Engineer: The target is a nuclear transport factor 2 family protein from Sphingobacterium.

Target sequence: MMFLLSASNSFGQIDTNLVYEKADNIIRLIENNKIDSLLISSTDSIRCLPCNEVGLKQYINSKIFFTQRLQEIFTPNLIARLKNAEKLIVEESEPYPSYVVFYKIFGRDEIAFGHEGATFGIWLRSNEKLKFTAIETIP

Starting minibinder: MSEEFRADVDVEENEDTLELTVRIRESGEDGEVVIYRKQTIPIPPGDARVELSQDGNTFTLRVETEDGERTITMKVLEP

Structure prediction before any mutation:
């Protein structure tokens, strides 16, 4: 069997604007409470790191996450900050290959003592049509 | 040649876990932390080795334990 030499070519073809647009679309769907569209655009389970801090399971069925946890996490204040935030993309290999769009939701003068910065991460699976799969908050 | 970003890792070993704190920041004097990531990994008893390496904007974290090796790759893409 002939093996193809296309691995690095496949990586180098991703349009970062597509990744940014997908993350922003997820936030828009959340703001507008478009649950069916969120389910279609997401994996069956959502990894919710903020949920773990309050003793809930880290992985939550996506329908339960969107119907029961969205309002607690995505407050109007957070949505407003996400809409105005500077962003960057990090390609992560674990736990699944993903593009993470990190939103810088606090300015330097808003960072409390003992914190290095505050970002909000939207995880999109790189091998699964950029499906939304996780959120992450960083102190 | 100057890198746009640099990173460091702090490792704290607790009874049953390894707590890794990775900071990625802009290069230069007083560079701002742009990504702050903390990860807790359950480990078996015994020695663990943690290595952070950088190639351009790609950061590779290797964690070797008695049970095997984990590799975590983080690549900052241009805006």
């Amino acid at each position: 069997m002939m093996f193809l030499l296309s691995a690095s070519n496949s990586f180098g073809q991703i349009d970062t604007n597509l990744v940014y647009e997908k993350a922003d679309n997820i936030i828009r769907l959340i703001e507008n409470n478009k649950i069916d569209s969120l389910l279609i655009s997401s994996t069956d389970s959502i990894r919710c790191l903020p949920c773990n801090e309050v003793g809930l399971k880290q992985y939550i069925n996506s329908k339960i996450f969107f119907t029961q946890r969205l309002q607690e996490i995505f407050t109007p204040n957070l949505i407003a900050r996400l809409k105005n935030a500077e962003k960057l993309i990090v390609e992560e290999s674990e736990p699944y290959p993903s593009y993470v769009v990190f939103y810088k939701i606090f300015g330097r003068d808003e960072i409390a003592f003992g914190h290095e910065g505050a970002t909000f991460g939207i995880w999109l699976r790189s091998n699964e049509k950029l499906k939304f799969t996780a959120i992450e908050t960083i102190p | 040649m100057s890198e746009e970003f640099r990173a460091d890792v702090d490792v704290e070993e607790n009874e049953d876990t390894l707590e890794l704190t990775v900071r990625i920041r802009e290069s230069g004097e007083d560079g701002e932390v742009v990504i702050y990531r903390k990860q807790t990994i359950p480990i078996p008893p015994g020695d663990a080795r943690v290595e952070l390496s950088q190639d351009g904007n790609t950061f590779t974290l290797r964690v070797e334990t008695e049970d095997g090796e984990r590799t975590i790759t983080m690549k900052v893409l241009e805006p």

Analyst: All structures and binding effects here are computed rather than measured, so they may be mistaken.

Engineer: The first variant makes the binder edits Tyr36Lys and Ile72Leu. Tyr36 lies against target Glu116 and Ile138, and Ile72 against target Glu94. What happens?

Analyst: Computed binding holds about level, so the starting design remains the reference. Lys36 keeps the Ile138 contact and trades Glu116 for a hydrogen bond to the backbone of target Pro139, perhaps an even exchange. Leu72 still meets Glu94.

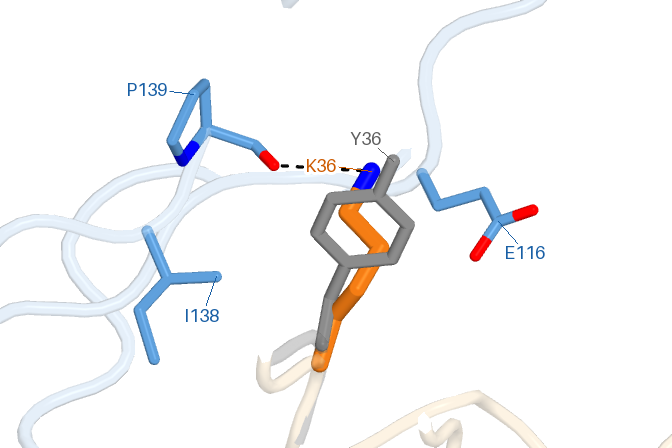
Tyr36Lys near target Glu116, Ile138 and Pro139, with the old side chain gray, the new one orange and target residues blue. Dashes in these pictures mark polar contacts in a single prediction; the discussion ignores those that don't recur across predictions.

Engineer: What about Met74His with Lys75Tyr? Both sit in binder strand 7, where Met74 grazes target Val90, Glu91 and Glu92, and Lys75 hydrogen-bonds backbone to backbone with Glu91.

Analyst: A predicted loss. No reliable placement emerges, so the new contacts are unknown. Either edit might disturb the pairing between binder and target strands.

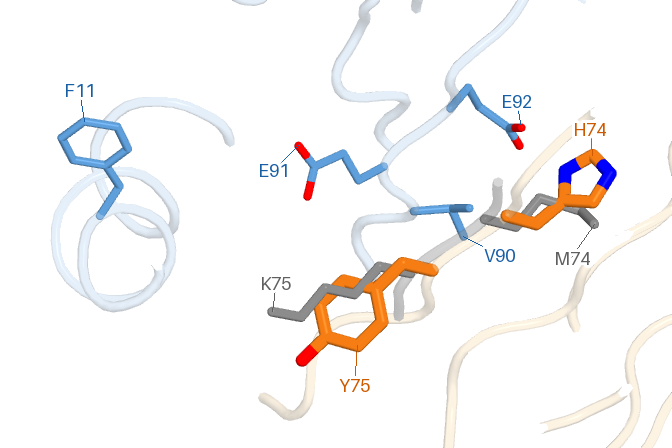
Met74His and Lys75Tyr with target Phe11, Val90, Glu91 and Glu92.

Engineer: And Ile72Leu alone, in the loop beside target Glu94?

Analyst: It scores about level with the reference and is not kept. Leucine, an isomer of isoleucine, preserves the contact. That suggests Tyr36Lys was also roughly neutral.

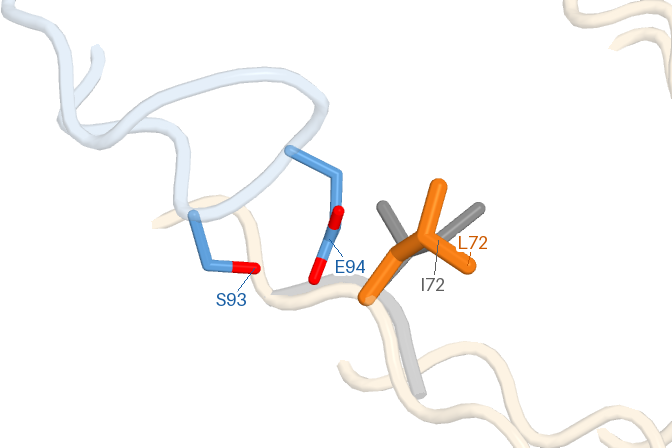
Ile72Leu beside target Ser93 and Glu94.

Engineer: Take Lys75Phe alone, at the backbone link to target Glu91.

Analyst: Computed binding goes down sharply, and the binder's placement becomes uncertain. Phenylalanine can form the same backbone bond, so that contact doesn't explain it. Possibly a flexible, positive side chain suits this acidic strand better than a rigid ring.

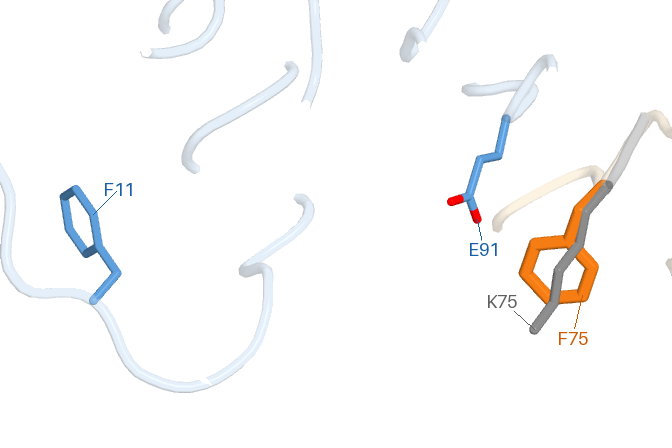
Lys75Phe with target Phe11 and Glu91.

Engineer: How about Met74Asn with Leu77Val? Met74 brushes target residues 90 to 92. Leu77, in the binder's tail, nestles against target Thr16, Ile89 and Tyr99 and bonds to Ile89's backbone.

Analyst: This scores below the reference. Asn74 remains marginal. Val77 keeps its hold on Ile89 and touches Glu91, but no longer reaches Thr16 or Tyr99. The shorter side chain may cost hydrophobic burial, though Asn74 could contribute.

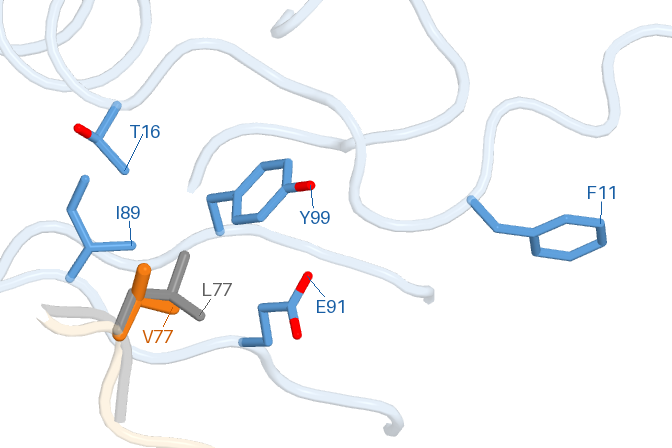
Leu77Val among target Phe11, Thr16, Ile89, Glu91 and Tyr99.

Engineer: Now Glu12Arg and Ile72Pro. Glu12, in binder strand 1, has no lasting target contact, while Ile72 rests on target Glu94.

Analyst: A predicted gain, and this becomes the reference. Pro72 still meets Glu94, and binder Arg70 now forms a salt bridge to it. Arg12 stays off the interface. Proline may stiffen the loop, or the added positive charge may suit this acidic surface; the effects aren't separated.

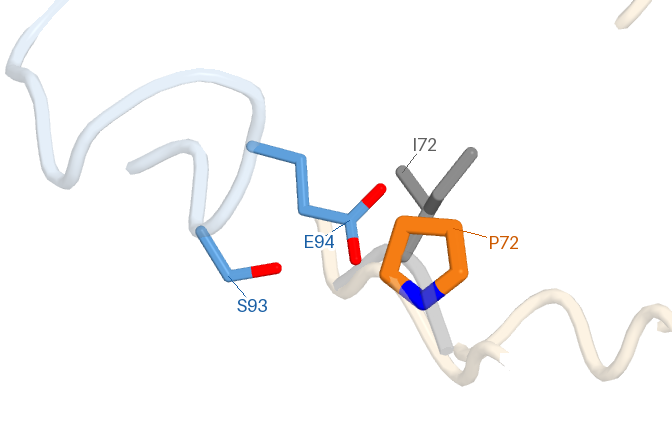
Ile72Pro beside target Ser93 and Glu94.

Engineer: On that reference, what do Lys75Tyr and Leu77Asn do? The old residues bond to the backbones of target Glu91 and Ile89, and Leu77 also touches Ile89 and Tyr99.

Analyst: They give a large predicted loss, with no dependable binding arrangement. Every variant with a ring at 75 has lost, and polar asparagine probably suits Leu77's hydrophobic site poorly.

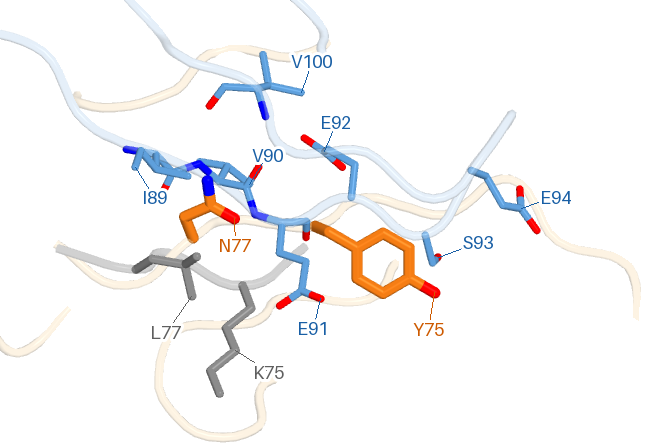
Lys75Tyr and Leu77Asn, overlaid on the earlier pose, along target Ile89 to Glu94.

Engineer: What of Gly28Arg in binder strand 2 and Gln39Lys in strand 3? Neither old residue touches the target consistently.

Analyst: Computed binding goes up, and both edits carry forward. Arg28 forms a salt bridge with target Glu86, and Lys39 makes a backbone hydrogen bond to target Glu136. The binder resettles: Val34 meets target Lys104, and Tyr36 and Val76 meet target Leu88, while Ile35 leaves Leu88 and Phe102, and Tyr36 leaves Ile138. Charge complementarity plausibly helps, but neither edit is isolated.

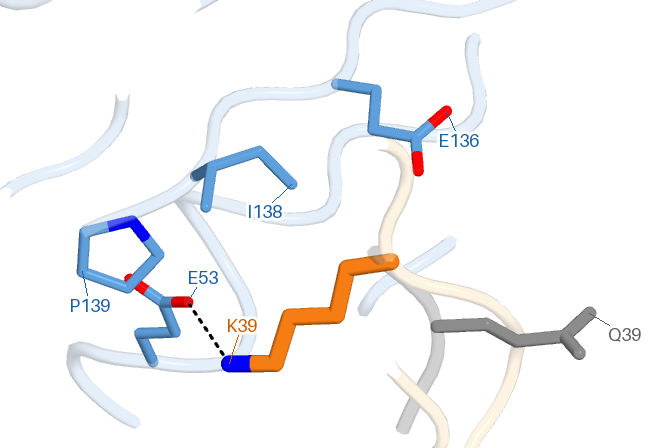
Gln39Lys near target Glu136, Ile138 and Pro139, with the old binder overlaid on the new pose.

Engineer: Consider Phe5Glu and Pro72Tyr. Phe5, in strand 1, leans on target Leu88, and Pro72 on target Glu94.

Analyst: There is no clear predicted change, so the reference stands. Tyr72 keeps the Glu94 contact, while Glu5 disengages. The binder moves and loses Arg28's salt bridge, but Ile35 returns to Leu88, perhaps compensating.

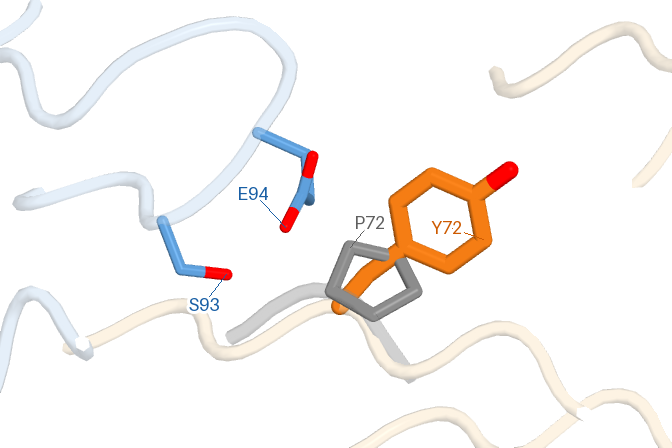
Pro72Tyr beside target Ser93 and Glu94.

Engineer: And Lys38Arg with Pro72Lys? Lys38, in strand 3, lies against target Trp123 and forms a salt bridge with target Glu92. Pro72 touches target Glu94.

Analyst: The pair scores below the reference. Arg38 keeps Trp123 and switches to target Glu136, while Lys72 pairs with Glu92. But Arg38 approaches target Arg47, and repositioning brings binder Arg28 near target Lys104. Those like charges may outweigh the new salt bridges.

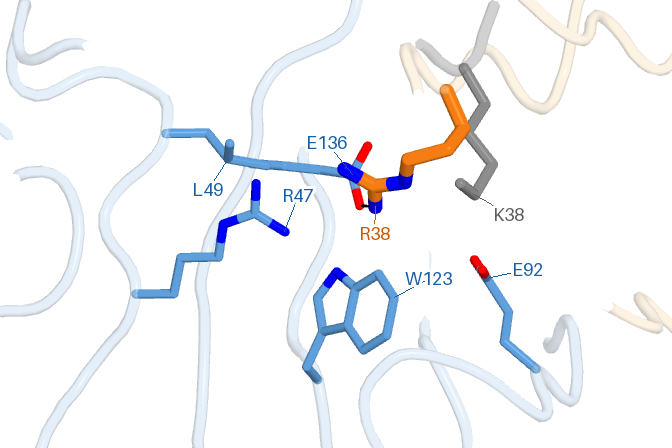
Lys38Arg near target Arg47, Glu92, Trp123 and Glu136, with the old binder overlaid on the new pose.

Engineer: Next come Tyr36Phe and Ile41Arg, both in strand 3. Tyr36 contacts target Leu88 and Thr119, and Ile41 target Pro95.

Analyst: Computed binding goes down. The binder shifts, taking Phe36 to target Val90, Glu92 and Phe102, and Arg41 finds no stable partner. Losing the tyrosine hydroxyl or the nonpolar contact with Pro95 could be responsible.

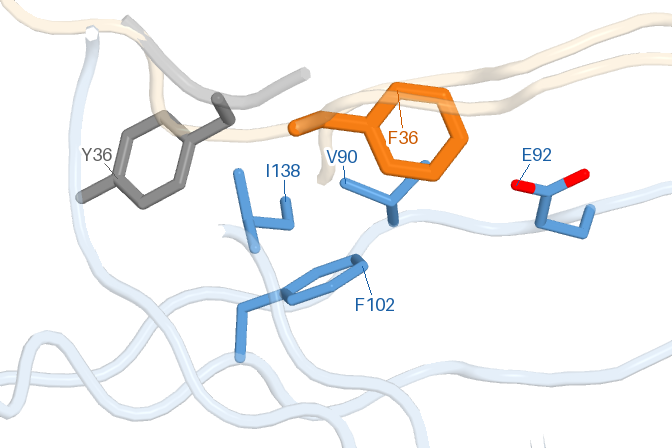
Tyr36Phe near target Val90, Glu92, Phe102 and Ile138, with the old binder overlaid on the new pose.

Engineer: How do Thr71Val and Leu77Ala fare? Loop residue Thr71 only skims target Ser93 and Glu94, while Leu77 sits against target Thr16, Ile89 and Tyr99.

Analyst: The result is a predicted loss. The binder moves, and Val71 stays peripheral. Ala77 retains Ile89, backbone bond included, but gives up Thr16 and Tyr99, as valine did. That repetition suggests leucine's reach matters.

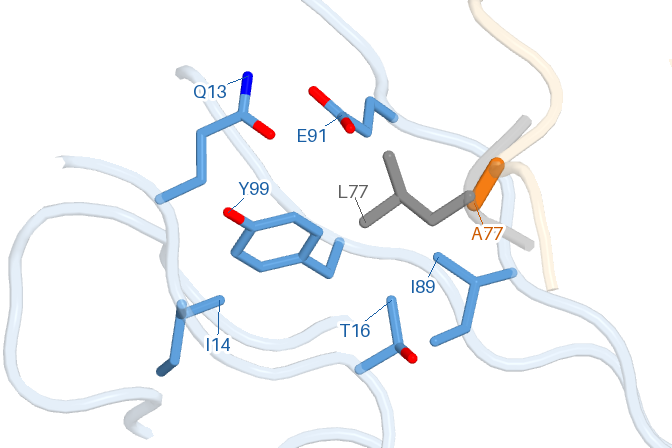
Leu77Ala near target Thr16, Ile89, Glu91 and Tyr99.

Engineer: Suppose Lys38Glu comes with Pro72Ile, changing the residues against target Glu92 and Trp123, and against Glu94, respectively.

Analyst: That scores below the reference. Ile72 still touches Glu94, but in the altered pose Glu38 loses both partners and only grazes target Glu136. A negative charge probably fits badly among these glutamates.

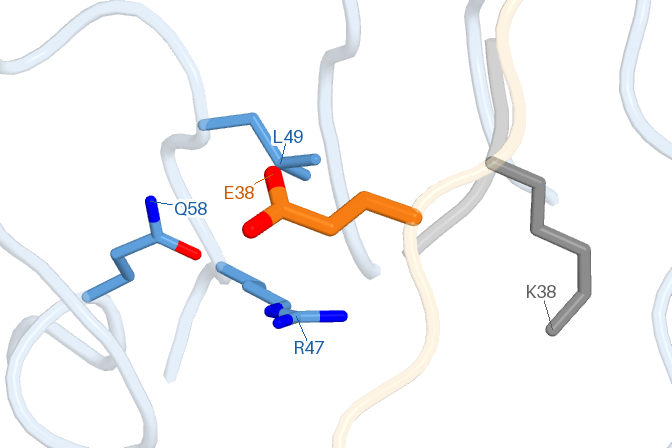
Lys38Glu near target Arg47, Leu49 and Gln58, with the old binder overlaid on the new pose.

Engineer: And Lys38Glu with Met74Ile? Both old residues contact target Glu92, and Lys38 also meets Trp123.

Analyst: Computed binding goes down again. Ile74 keeps its contact, whereas Glu38 loses the salt bridge and scarcely reaches target Glu136 and Ile138. Being shared by both variants, the charge reversal is the likelier cause.

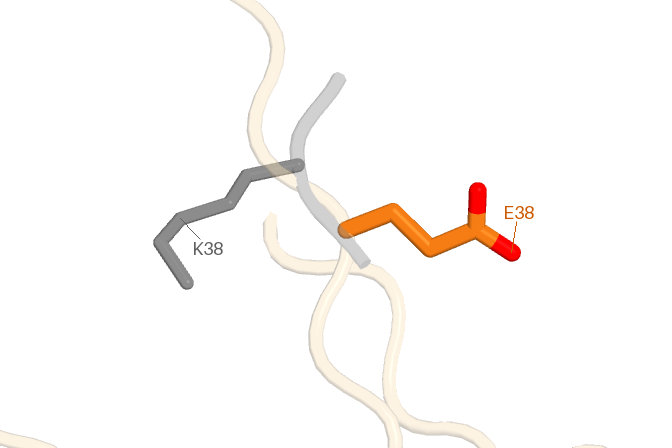
Lys38Glu, with the old binder overlaid on the new pose and no target residue close enough to draw.

Engineer: What about Glu32Arg and Lys39Arg, in strand 3? Glu32 has a salt bridge to target Arg108, and Lys39 its backbone hydrogen bond to target Glu136.

Analyst: A predicted loss. Arg32 stays against Arg108, replacing attraction with likely repulsion. Arg39 turns to form a salt bridge with target Glu92 and a hydrogen bond to Glu94's backbone, apparently without compensating.

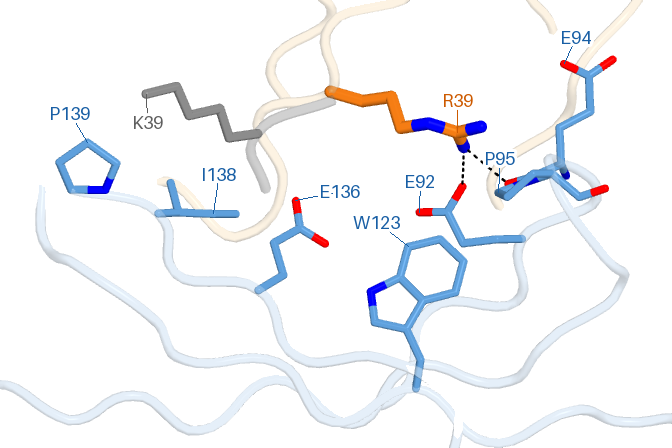
Lys39Arg near target Glu92, Glu94, Pro95 and Glu136.

Engineer: Pair Lys39Arg with Pro72Ile instead, changing the residues at target Glu136 and Glu94.

Analyst: It also scores below the reference. Arg39 again engages Glu92 and Glu94, and Ile72 stays on Glu94. The binder shifts, separating Val34 from target Lys104 and Tyr36 from target Leu88. Those lost contacts may matter, but each edit has now appeared in another losing pair, so blame is unclear.

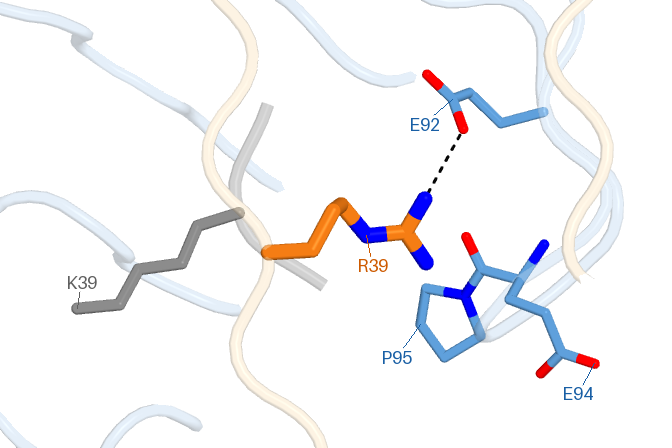
Lys39Arg near target Glu92, Glu94 and Pro95, with the old binder overlaid on the new pose.

Engineer: What does Tyr36Trp do alone, where the tyrosine meets target Leu88 and Thr119?

Analyst: Computed binding goes up, making this the reference. Trp36 spreads across target Glu86, Lys87, Leu88, Phe102 and Lys104, with a backbone hydrogen bond to Thr119, although binder Met74 leaves target Glu92. The larger ring probably covers more of the leucine, the phenylalanine and the lysines' nonpolar stems.

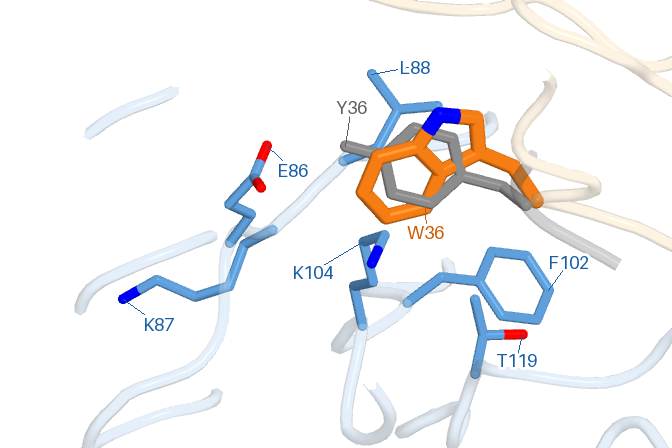
Tyr36Trp among target Glu86, Lys87, Leu88, Phe102, Lys104 and Thr119.

Engineer: Then Arg37Pro and Lys38Val. In this reference, Arg37 forms salt bridges with target Glu92 and Glu136 and touches Phe102. Lys38 now pairs with target Glu116 and touches Ile138.

Analyst: A predicted gain, and both are kept. Pro37 rests on Ile138 and takes over Trp36's backbone hydrogen bond to target Thr119, while Val38 covers Phe102. Binder Ile35 gains a backbone hydrogen bond to target Lys104, and Met74 settles on target Val90 and Glu92. Compact nonpolar residues may fit this patch well enough to outweigh the lost salt bridges, though neither edit appears alone.

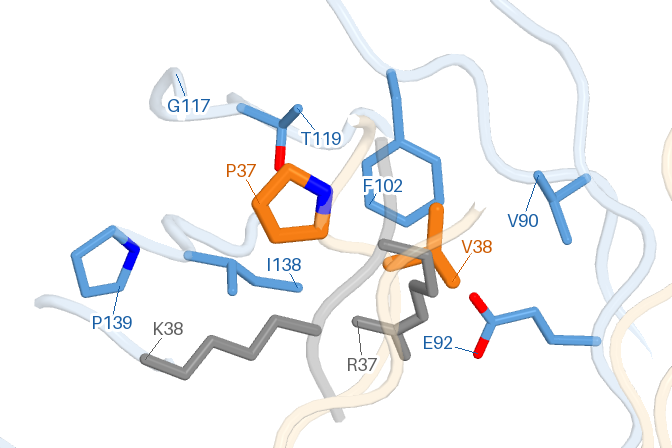
Arg37Pro and Lys38Val near target Phe102, Thr119 and Ile138.

Engineer: Which design is best overall?

Analyst: That last one, which carries Glu12Arg, Gly28Arg, Tyr36Trp, Arg37Pro, Lys38Val, Gln39Lys and Ile72Pro. Its predicted binding scores far above the start, and its interface is modelled with confidence.

Final sequence: MSEEFRADVDVRENEDTLELTVRIRESREDGEVVIWPVKTIPIPPGDARVELSQDGNTFTLRVETEDGERTPTMKVLEP

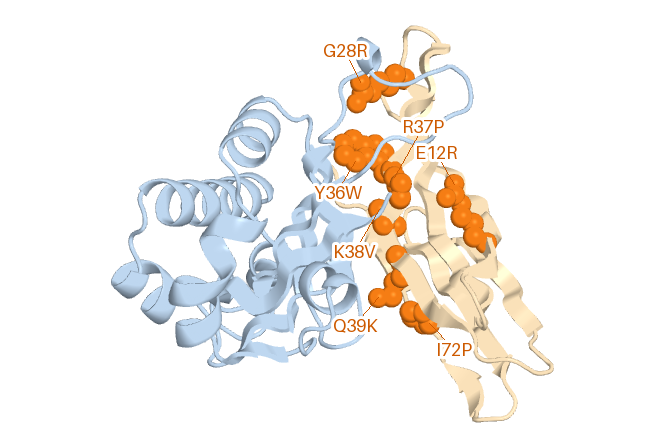
The final complex, with the target pale blue, the binder pale orange and side chains that differ from the start as orange spheres.

Engineer: So what does this target want from a binder?

Analyst: The predictions favor backbone pairing from binder Thr73, Lys75 and Leu77 to target Ser93, Glu91 and Ile89. Keep lysine at 75, and leucine at 77 to reach target Thr16 and Tyr99.

They also favor nonpolar cover over target Leu88, Phe102 and Ile138, supplied by a large tryptophan at 36 and compact proline and valine at 37 and 38. Around these sit matched charges: binder Arg23, Arg28, Lys39 and Arg70 face target Glu116, Glu86, Glu92 and Glu94, and binder Glu32 faces target Arg108. Position 72 appears more tolerant.

The predictions argue against aromatic rings at 75, smaller or polar residues at 77, glutamate at 38 and arginine at 32 or 39, although much of that evidence comes from paired edits. An added salt bridge does not guarantee a predicted gain, since contacts elsewhere can be lost as the binder moves.